# Fitting a nanobody to a RelE-like nuclease domain

The surface this nanobody covers is a patch of β-strands bordered by a helix and several loops. It belongs to a Phage-Barnase-EndoU-ColicinE5/D-RelE like nuclease 2 domain-containing protein.

Target sequence: MRRLSDYADRDIRLTDERLEHIEQRSEMKGQIDRIEETLQKPDDIRKSEQDEDVFLYYRQYDETRVTEKYLLVVVKIGVDSPFVITAFYTDRIKSGTVVDVE

Starting nanobody: QVQLQESGGGLVQAGGSLRLSCAASGGTSSINIMGWFRQAPGKEREFVAASNKAEGIEYYADSVRGRFTISRDNAKNTVYLEMNSLKPEDTAVYYCAAGRDEDVVEVSEEDIDFWGQGTQVTVSS

This is the structural model for those sequences.
């Protein structure tokens, strides 16, 4: 289990089980540094309209192993011990309530 | 061809409960999203709840959060919707919905590949 931090210095857990799940996508193998970078320096954060404790952190990267250029990191925060649900590359930002990031 | 069959609809008094079921058949190994939309008379069809198998996430519309619970039996390719504390505004045709896309974290109609025929839920006051 790893402990990551986000832009607000929250502790975000990345469990071995979640990491194994994330790395089932071959392009996500070895991407923990980018996962944490996205949490710390997101380009856009959205609050889920379908789960009030879920937040979608997006960061654009110029080079990825796929055609998609945004890394999305999905986290559950409104609980006692926040954690990463999943992460993957995407070319779309879902609608949702924009969360201010400095 | 994936086929979805809903059951469990009916008439219930306000404050009551119902359980909807939706069983999938044909080509079901590719299904990731399973869930429910609903359409009240004269309104657009709206998202209710869904289960994402790949990510292990359940999703709910704000209007049903805390009252409805989605669950899934992957061995039977079946999704269930437990509806509690029902209100007259929950009256609608409930459609089972399924989609293949594993990259869905917010569910909308664009993410749905297969629809059921619908089952009527009527909540009387």
């Amino acid at each position: 289990m790893r402990r990551l931090s986000d832009y607000a210095d929250r502790d975000i857990r990345l469990t071995d089980e979640r990491l194994e799940h994330i790395e089932q996508r071959s392009e996500m193998k070895g991407q923990i540094d980018r996962i944490e970078e996205t949490l710390q320096k997101p380009d856009d954060i959205r609050k889920s309209e379908q789960d009030e404790d879920v937040f979608l952190y997006y960061r654009q990267y110029d080079e990825t192993r796929v055609t998609e250029k945004y890394l999305l990191v999905v986290v559950k925060i409104g609980v006692d011990s926040p954690f990463v649900i999943t992460a993957f590359y995407t070319d779309r930002i879902k609608s949702g309530t924009v969360v201010d990031v400095e | 061809q994936v086929q979805l069959q809903e059951s469990g609809g009916g008439l219930v008094q306000a404050g009551g409960s119902l359980r909807l079921s939706c069983a999938a058949s044909g080509g079901t190994s590719s299904i990731n999203i399973m869930g429910w939309f609903r359409q009240a008379p004269g309104k657009e069809r709206e998202f209710v709840a869904a289960s994402n198998k790949a990510e292990g996430i359940e999703y709910y519309a704000d209007s049903v959060r805390g009252r409805f619970t989605i669950s899934r039996d992957n061995a039977k390719n079946t999704v269930y919707l437990e509806m509690n504390s029902l209100k007259p505004e929950d009256t609608a045709v409930y459609y089972c919905a399924a989609g293949r896309d594993e990259d869905v974290v917010e569910v909308s109609e664009e993410d749905i590949d297969f629809w059921g025929q619908g089952t009527q839920v009527t909540v009387s006051s």

Residues are numbered sequentially along each chain, not by an antibody scheme. Every structure and change in binding here is computed, and none is confirmed by measurement. Each step makes substitutions in the running best, initially the starting nanobody, and only an improvement is carried forward.

## The binder's CDR2 and CDR3 loops

Step 1. True or false: the CDR3 variant D103E/D111G is predicted to bind less tightly than the running best.

Result: True, predicted binding is weaker. One substitution lengthens an acidic side chain, while the other removes a charge and frees the backbone. Neither design can be placed reliably on the target, so contacts offer no explanation, and the two effects cannot be separated.

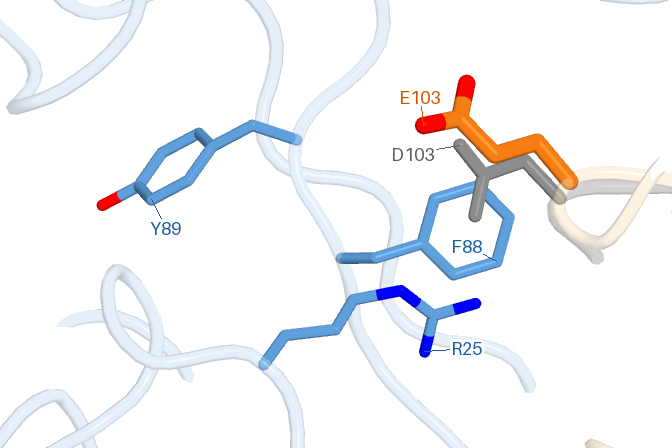
D103E near target R25, F88 and Y89, with the old side chain gray, the new one orange and target residues blue. Each close-up shows one of several predicted models, with close polar atoms joined by dashes; the text counts only contacts that most of the models share.

Step 2. Following A54S in CDR2, how does the binder compare with the running best?

Result: It is predicted to bind comparably. Serine adds a hydroxyl, and the variant shows a backbone hydrogen bond from position 54 to target H21, whereas the starting design has no settled placement. That bond brings no clear advantage, so A54 stays.

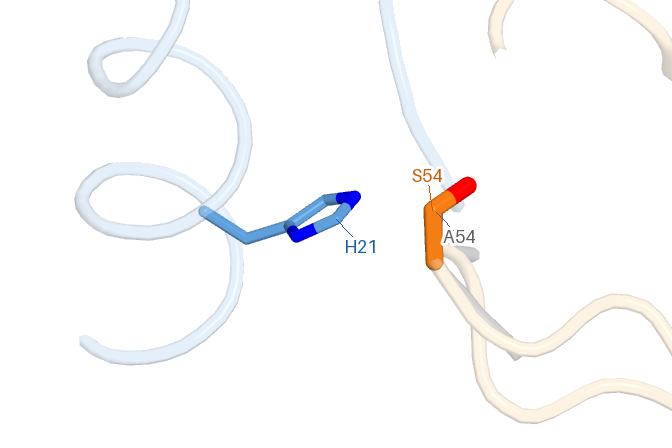
A54S beside target H21.

Step 3. Does E106S in CDR3 sacrifice binding strength?

Result: Yes, predicted strength falls. Serine lacks both the reach and the charge of glutamate. Either could matter, but the binding geometry is too uncertain, before and after, to identify a lost contact.

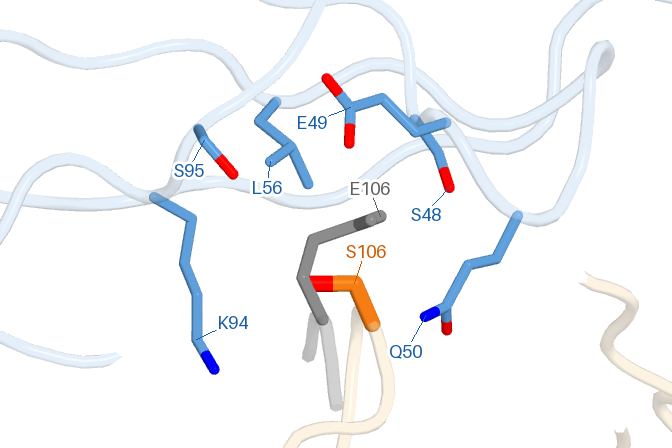
E106S with target S48, E49, Q50, K94 and S95.

Step 4. Will E55Y/V105I let the binder engage the target more strongly?

Result: No, about as strongly in the model. An aromatic ring replaces an acid in CDR2, and a nonpolar side chain in CDR3 grows by one carbon. With no dependable picture of either complex, the substitutions could each be neutral or could cancel out.

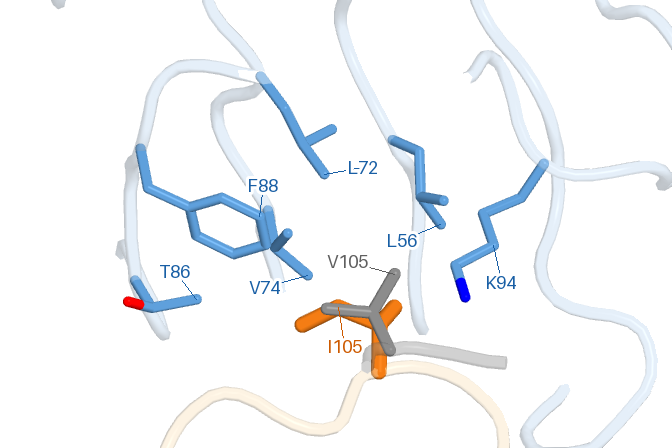
V105I among target L56, L72, V74, F88 and K94.

Step 5. True or false: V107Q in CDR3 is expected to loosen binding.

Result: True, the variant is predicted to bind less tightly. A compact, branched, nonpolar side chain gives way to a longer polar one. How either version sits on the target is unresolved, which leaves the cause open.

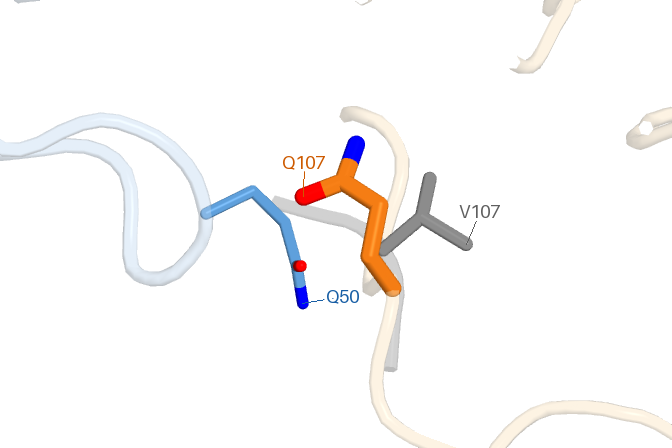
V107Q near target Q50, with the old binder laid onto the new pose.

Step 6. After V105A in CDR3, how does binding compare?

Result: Predicted binding is comparable, and V105 stays. No contacts can be trusted for either design, but the tolerance of alanine suggests that valine's full bulk is not needed at this stage.

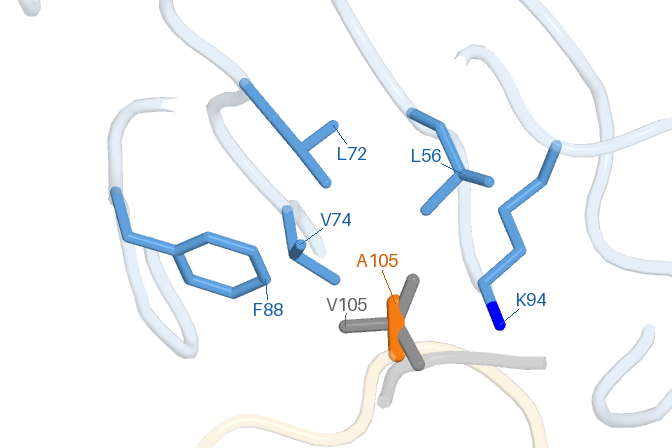
V105A among target L56, L72, V74, F88 and K94.

Step 7. Does V107M in CDR3 cost binding strength?

Result: Yes, computed strength drops, again without a reliable placement. Methionine is nonpolar, yet it loses ground as glutamine does. This suggests that valine's short, branched shape matters beyond its hydrophobicity.

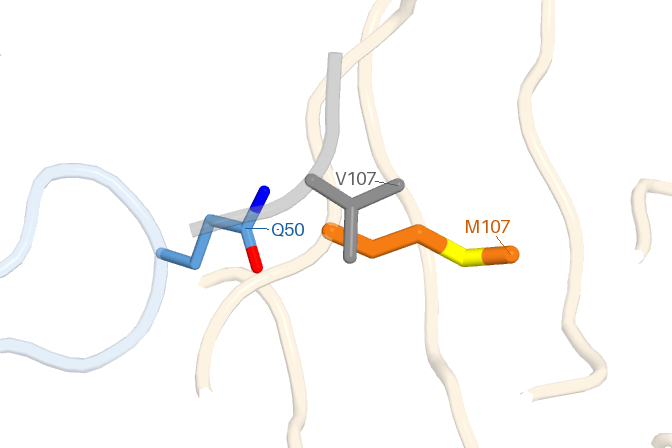
V107M beside target Q50.

Step 8. Will E55D/D111S let the binder hold the target more strongly?

Result: Yes, predicted binding is stronger, and this variant becomes the running best. The nanobody now adopts a defined position, with D55 in CDR2 resting against target I85. S111 in CDR3 makes no lasting contact. The shorter acid may fit better, or removing the charge at 111 may help indirectly, but neither substitution can take the credit alone.

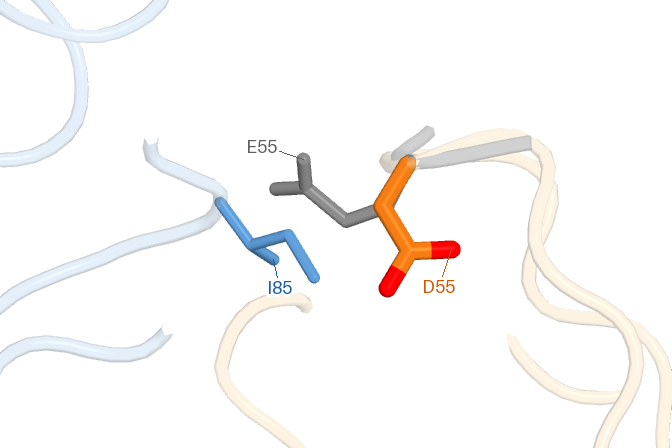
E55D near target I85, with the old binder laid onto the new pose.

## Around target H21 and I85

Step 9. True or false: the CDR3 variant E102S is predicted to bind less tightly than the running best.

Result: False; predicted binding is roughly equal, and E102 stays. The glutamate lies against target H21 and hydrogen-bonds to it, whereas serine only grazes it. Elsewhere, binder E110 gains a salt bridge to target R92, which may offset the loss.

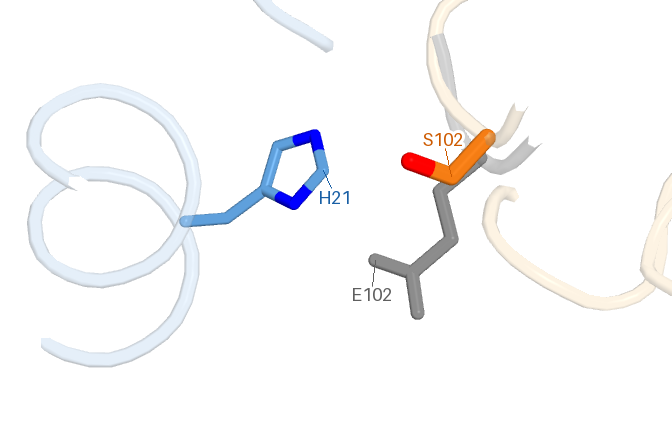
E102S beside target H21.

Step 10. Following D55N/G56D in CDR2, how does the binder compare?

Result: It is predicted to bind better and becomes the running best. The pair shifts a negative charge one position along the loop. N55 keeps the contact with target I85, and D56 makes a backbone hydrogen bond to target K76, where glycine has no consistent partner.

Binder I57 also meets target V54, and binder E58 gains a backbone hydrogen bond to target D51, although binder V105 leaves target V74. The pair appears to seat CDR2 more fully.

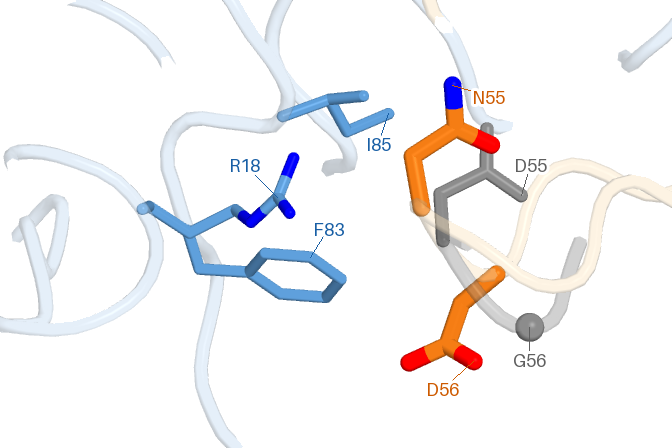
D55N/G56D with target R18, F83 and I85.

## The target loop carrying Q50

Step 11. Does E106G in CDR3 sacrifice binding strength?

Result: Yes, the predicted loss is large. E106 rests against target Q50 and hydrogen-bonds to the backbone of target E49, despite that residue's like charge. With glycine, the binder has no clear placement. Since serine also does worse, glutamate's reach and hydrogen bonding probably outweigh the repulsion.

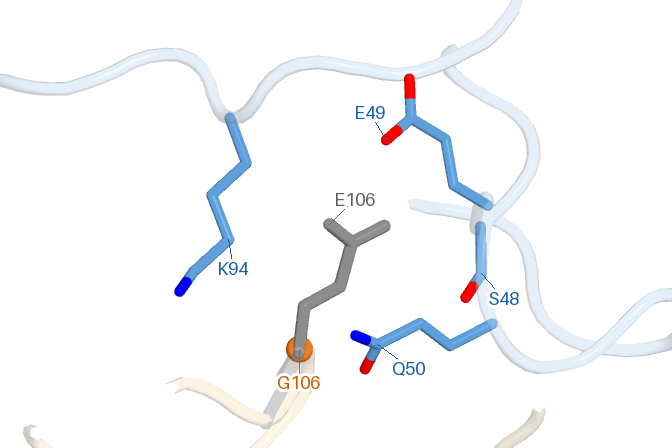
E106G with target S48, E49, Q50 and K94.

Step 12. Will V107S in CDR3 let the binder engage more strongly?

Result: No, far less strongly by prediction. V107 makes a backbone hydrogen bond to target Q50, and the variant's position becomes uncertain. Serine could in principle make the same bond, as could glutamine or methionine. All three fare worse, so valine's β-branching may hold the backbone in a suitable shape.

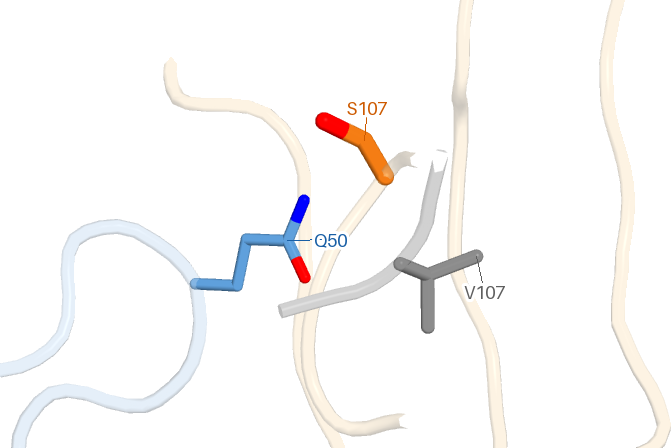
V107S near target Q50, with the variant laid onto the earlier design's pose.

Step 13. True or false: Y59T in CDR2 is expected to weaken binding.

Result: True, modelled binding is weaker. Y59 leans on target Q50, and the threonine variant cannot be docked with confidence. Threonine retains a hydroxyl but probably cannot replace the broad face that an aromatic ring offers a glutamine.

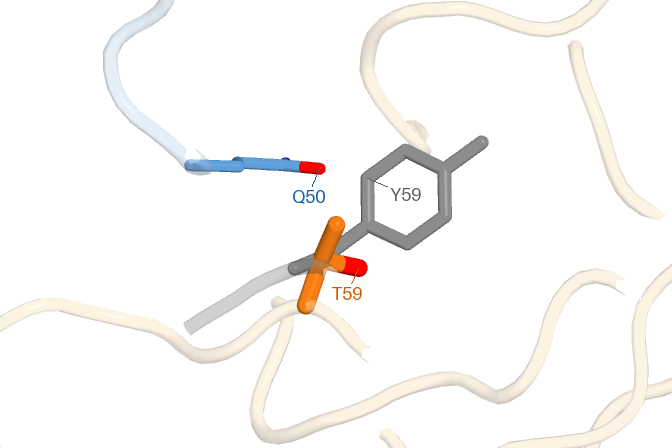
Y59T beside target Q50.

## CDR3 and the target helix

Step 14. Following E102H, how does the binder compare with the running best?

Result: It is predicted to bind worse. Histidine touches and hydrogen-bonds to target H21 as glutamate does, so local contacts do not explain the drop. Binder E106 gains a hydrogen bond to target S48, but CDR2 loses its backbone bonds to target K76 and D51 and its contact with target V54. The ring may shift the binder in a way that the small serine does not.

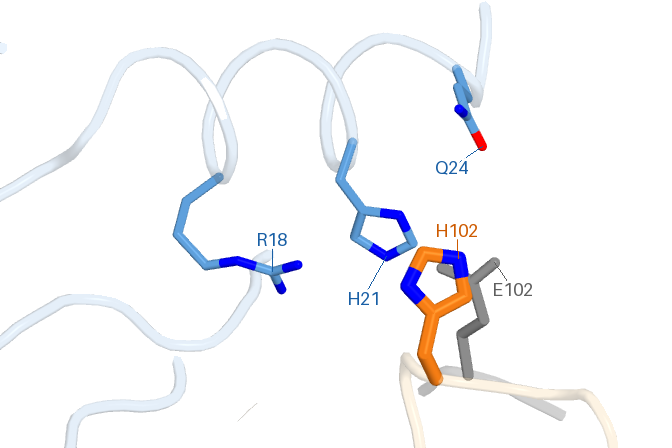
E102H with target R18, H21 and Q24.

Step 15. Does D103G give up binding strength?

Result: Yes, predicted strength falls sharply. D103 forms a salt bridge with target R25, hydrogen-bonds to target H21 and T86, and nestles against those two residues and F88. Glycine has no side chain for this work, and the complex loses its defined arrangement. The earlier loss with D103E/D111G fits a need for aspartate's exact length, without proving it.

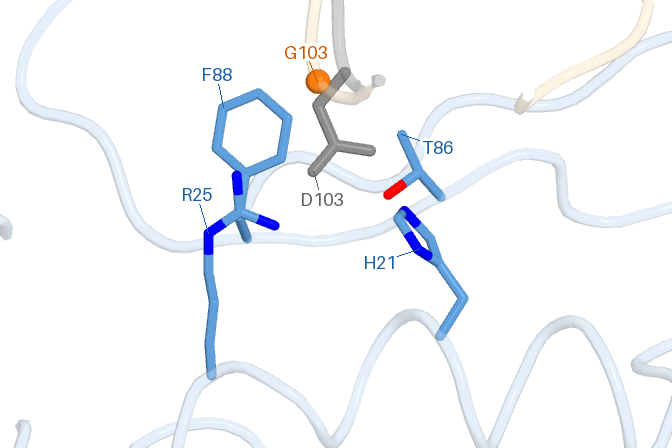
D103G with target H21, R25, T86 and F88, the variant laid onto the earlier design's pose.

## CDR2 near target D51

Step 16. Will E58L let the binder engage the target more strongly?

Result: Yes, far more strongly in the prediction, and L58 joins the running best. Both residues make a backbone hydrogen bond to target D51, but leucine removes a negative charge near that acid, plausibly easing repulsion. Binder D56 also gains a salt bridge to target R18 and contact with target F83. These changes seem to outweigh the packing lost between binder N55, I57 and D103 and target I85, V54 and T86, respectively.

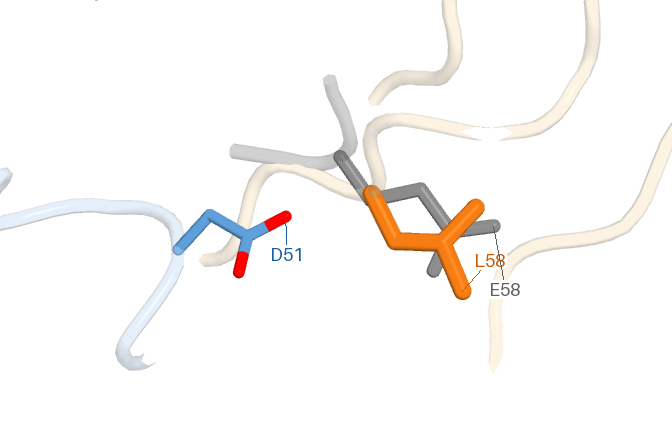
E58L beside target D51.

Step 17. True or false: the I57W variant is predicted to bind less tightly than the running best.

Result: False; it is predicted to bind more tightly and is carried forward. Isoleucine touches target D51 and I85. Tryptophan keeps both and extends to target V54, L56 and V74, so its large ring probably buries more of the nonpolar strand surface. Binder D103 regains its packing against target T86, while binder D56 loses the salt bridge to target R18 and binder E106 lets go of target E49.

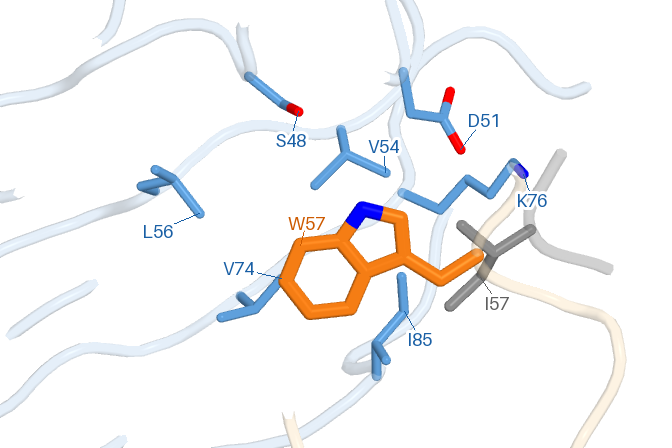
I57W among target D51, V54, L56, V74 and I85.

## CDR3 near target K94

Step 18. Following E102K/V105Q, how does binding compare?

Result: It is predicted to be far worse. In the running best, E102 contacts target H21 and V105 contacts target K94, while the variant has no trustworthy placement. Lysine may be unwelcome near the target's R18 and R25, or glutamine may be too polar for position 105. This step cannot tell the two apart.

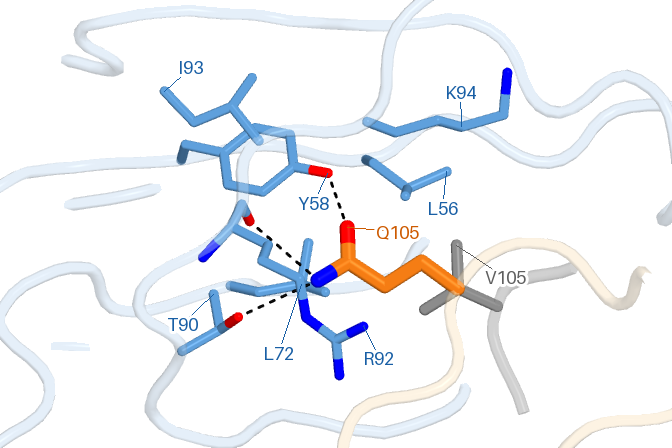
V105Q with target L56, Y58, L72, R92 and K94.

Step 19. Does V105E sacrifice binding strength?

Result: Yes, predicted strength declines, so V105 stays. Valine lies against target K94, but glutamate sits against target L72 and forms no salt bridge with the lysine. Placing a charge against a nonpolar side chain is probably costly, which fits the earlier tolerance of alanine and, alongside E55Y, isoleucine.

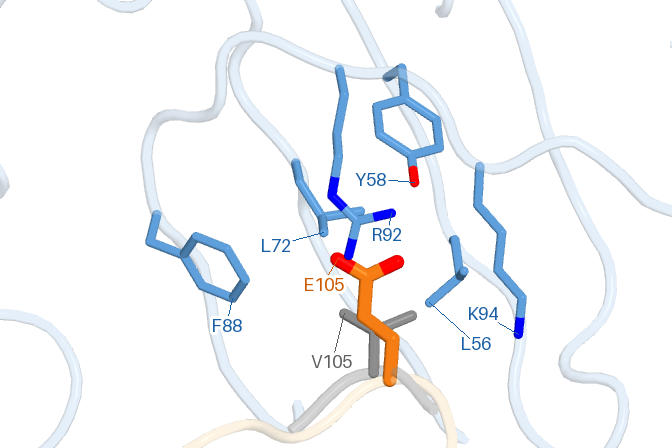
V105E with target L56, L72, F88, R92 and K94.

## The whole interface

The best design overall comes from step 17. It carries E55N/G56D/I57W/E58L/D111S and is predicted to bind far better than the starting nanobody, with a confidently modelled interface.

Final nanobody: QVQLQESGGGLVQAGGSLRLSCAASGGTSSINIMGWFRQAPGKEREFVAASNKANDWLYYADSVRGRFTISRDNAKNTVYLEMNSLKPEDTAVYYCAAGRDEDVVEVSEESIDFWGQGTQVTVSS

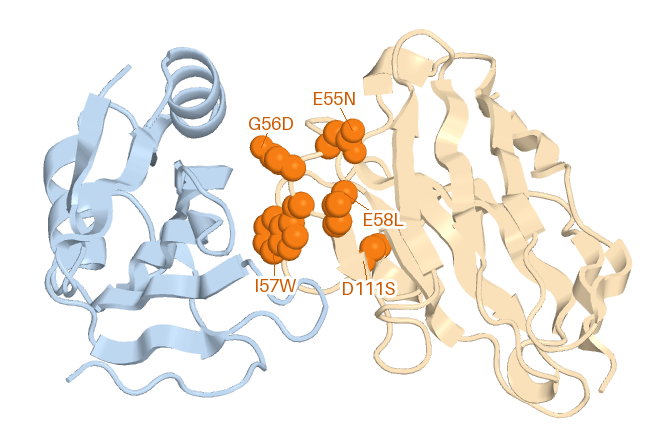
The final complex, with the target pale blue, the binder pale orange and side chains that differ from the start as orange spheres.

In CDR2, the predictions favor a large aromatic residue at 57, spread across target V54, L56, V74 and I85, and leucine over glutamate at 58, beside target D51. They also favor N55 and D56 as a pair, with D56 meeting target K76 and F83. S111 arrives with another substitution, so its own value is unknown.

In CDR3, they favor aspartate at 103 to link target H21, R25 and T86, and a modest nonpolar side chain at 105. Position 102 accepts glutamate or serine.

Around target Q50, the favored binder residues are an aromatic Y59, a long acidic E106 and a branched V107. The nanobody framework, untested by substitution, completes this part of the modelled site. Its F47 touches target Q50, its Y60 bonds to that residue backbone to backbone, and its R65 hydrogen-bonds to the same loop's backbone and forms a salt bridge with target E52.

The predictions argue against shrinking binder residues 59, 103 or 106, putting an unbranched side chain at 107, or introducing histidine at 102, glutamate at 105 or the E102K/V105Q pair.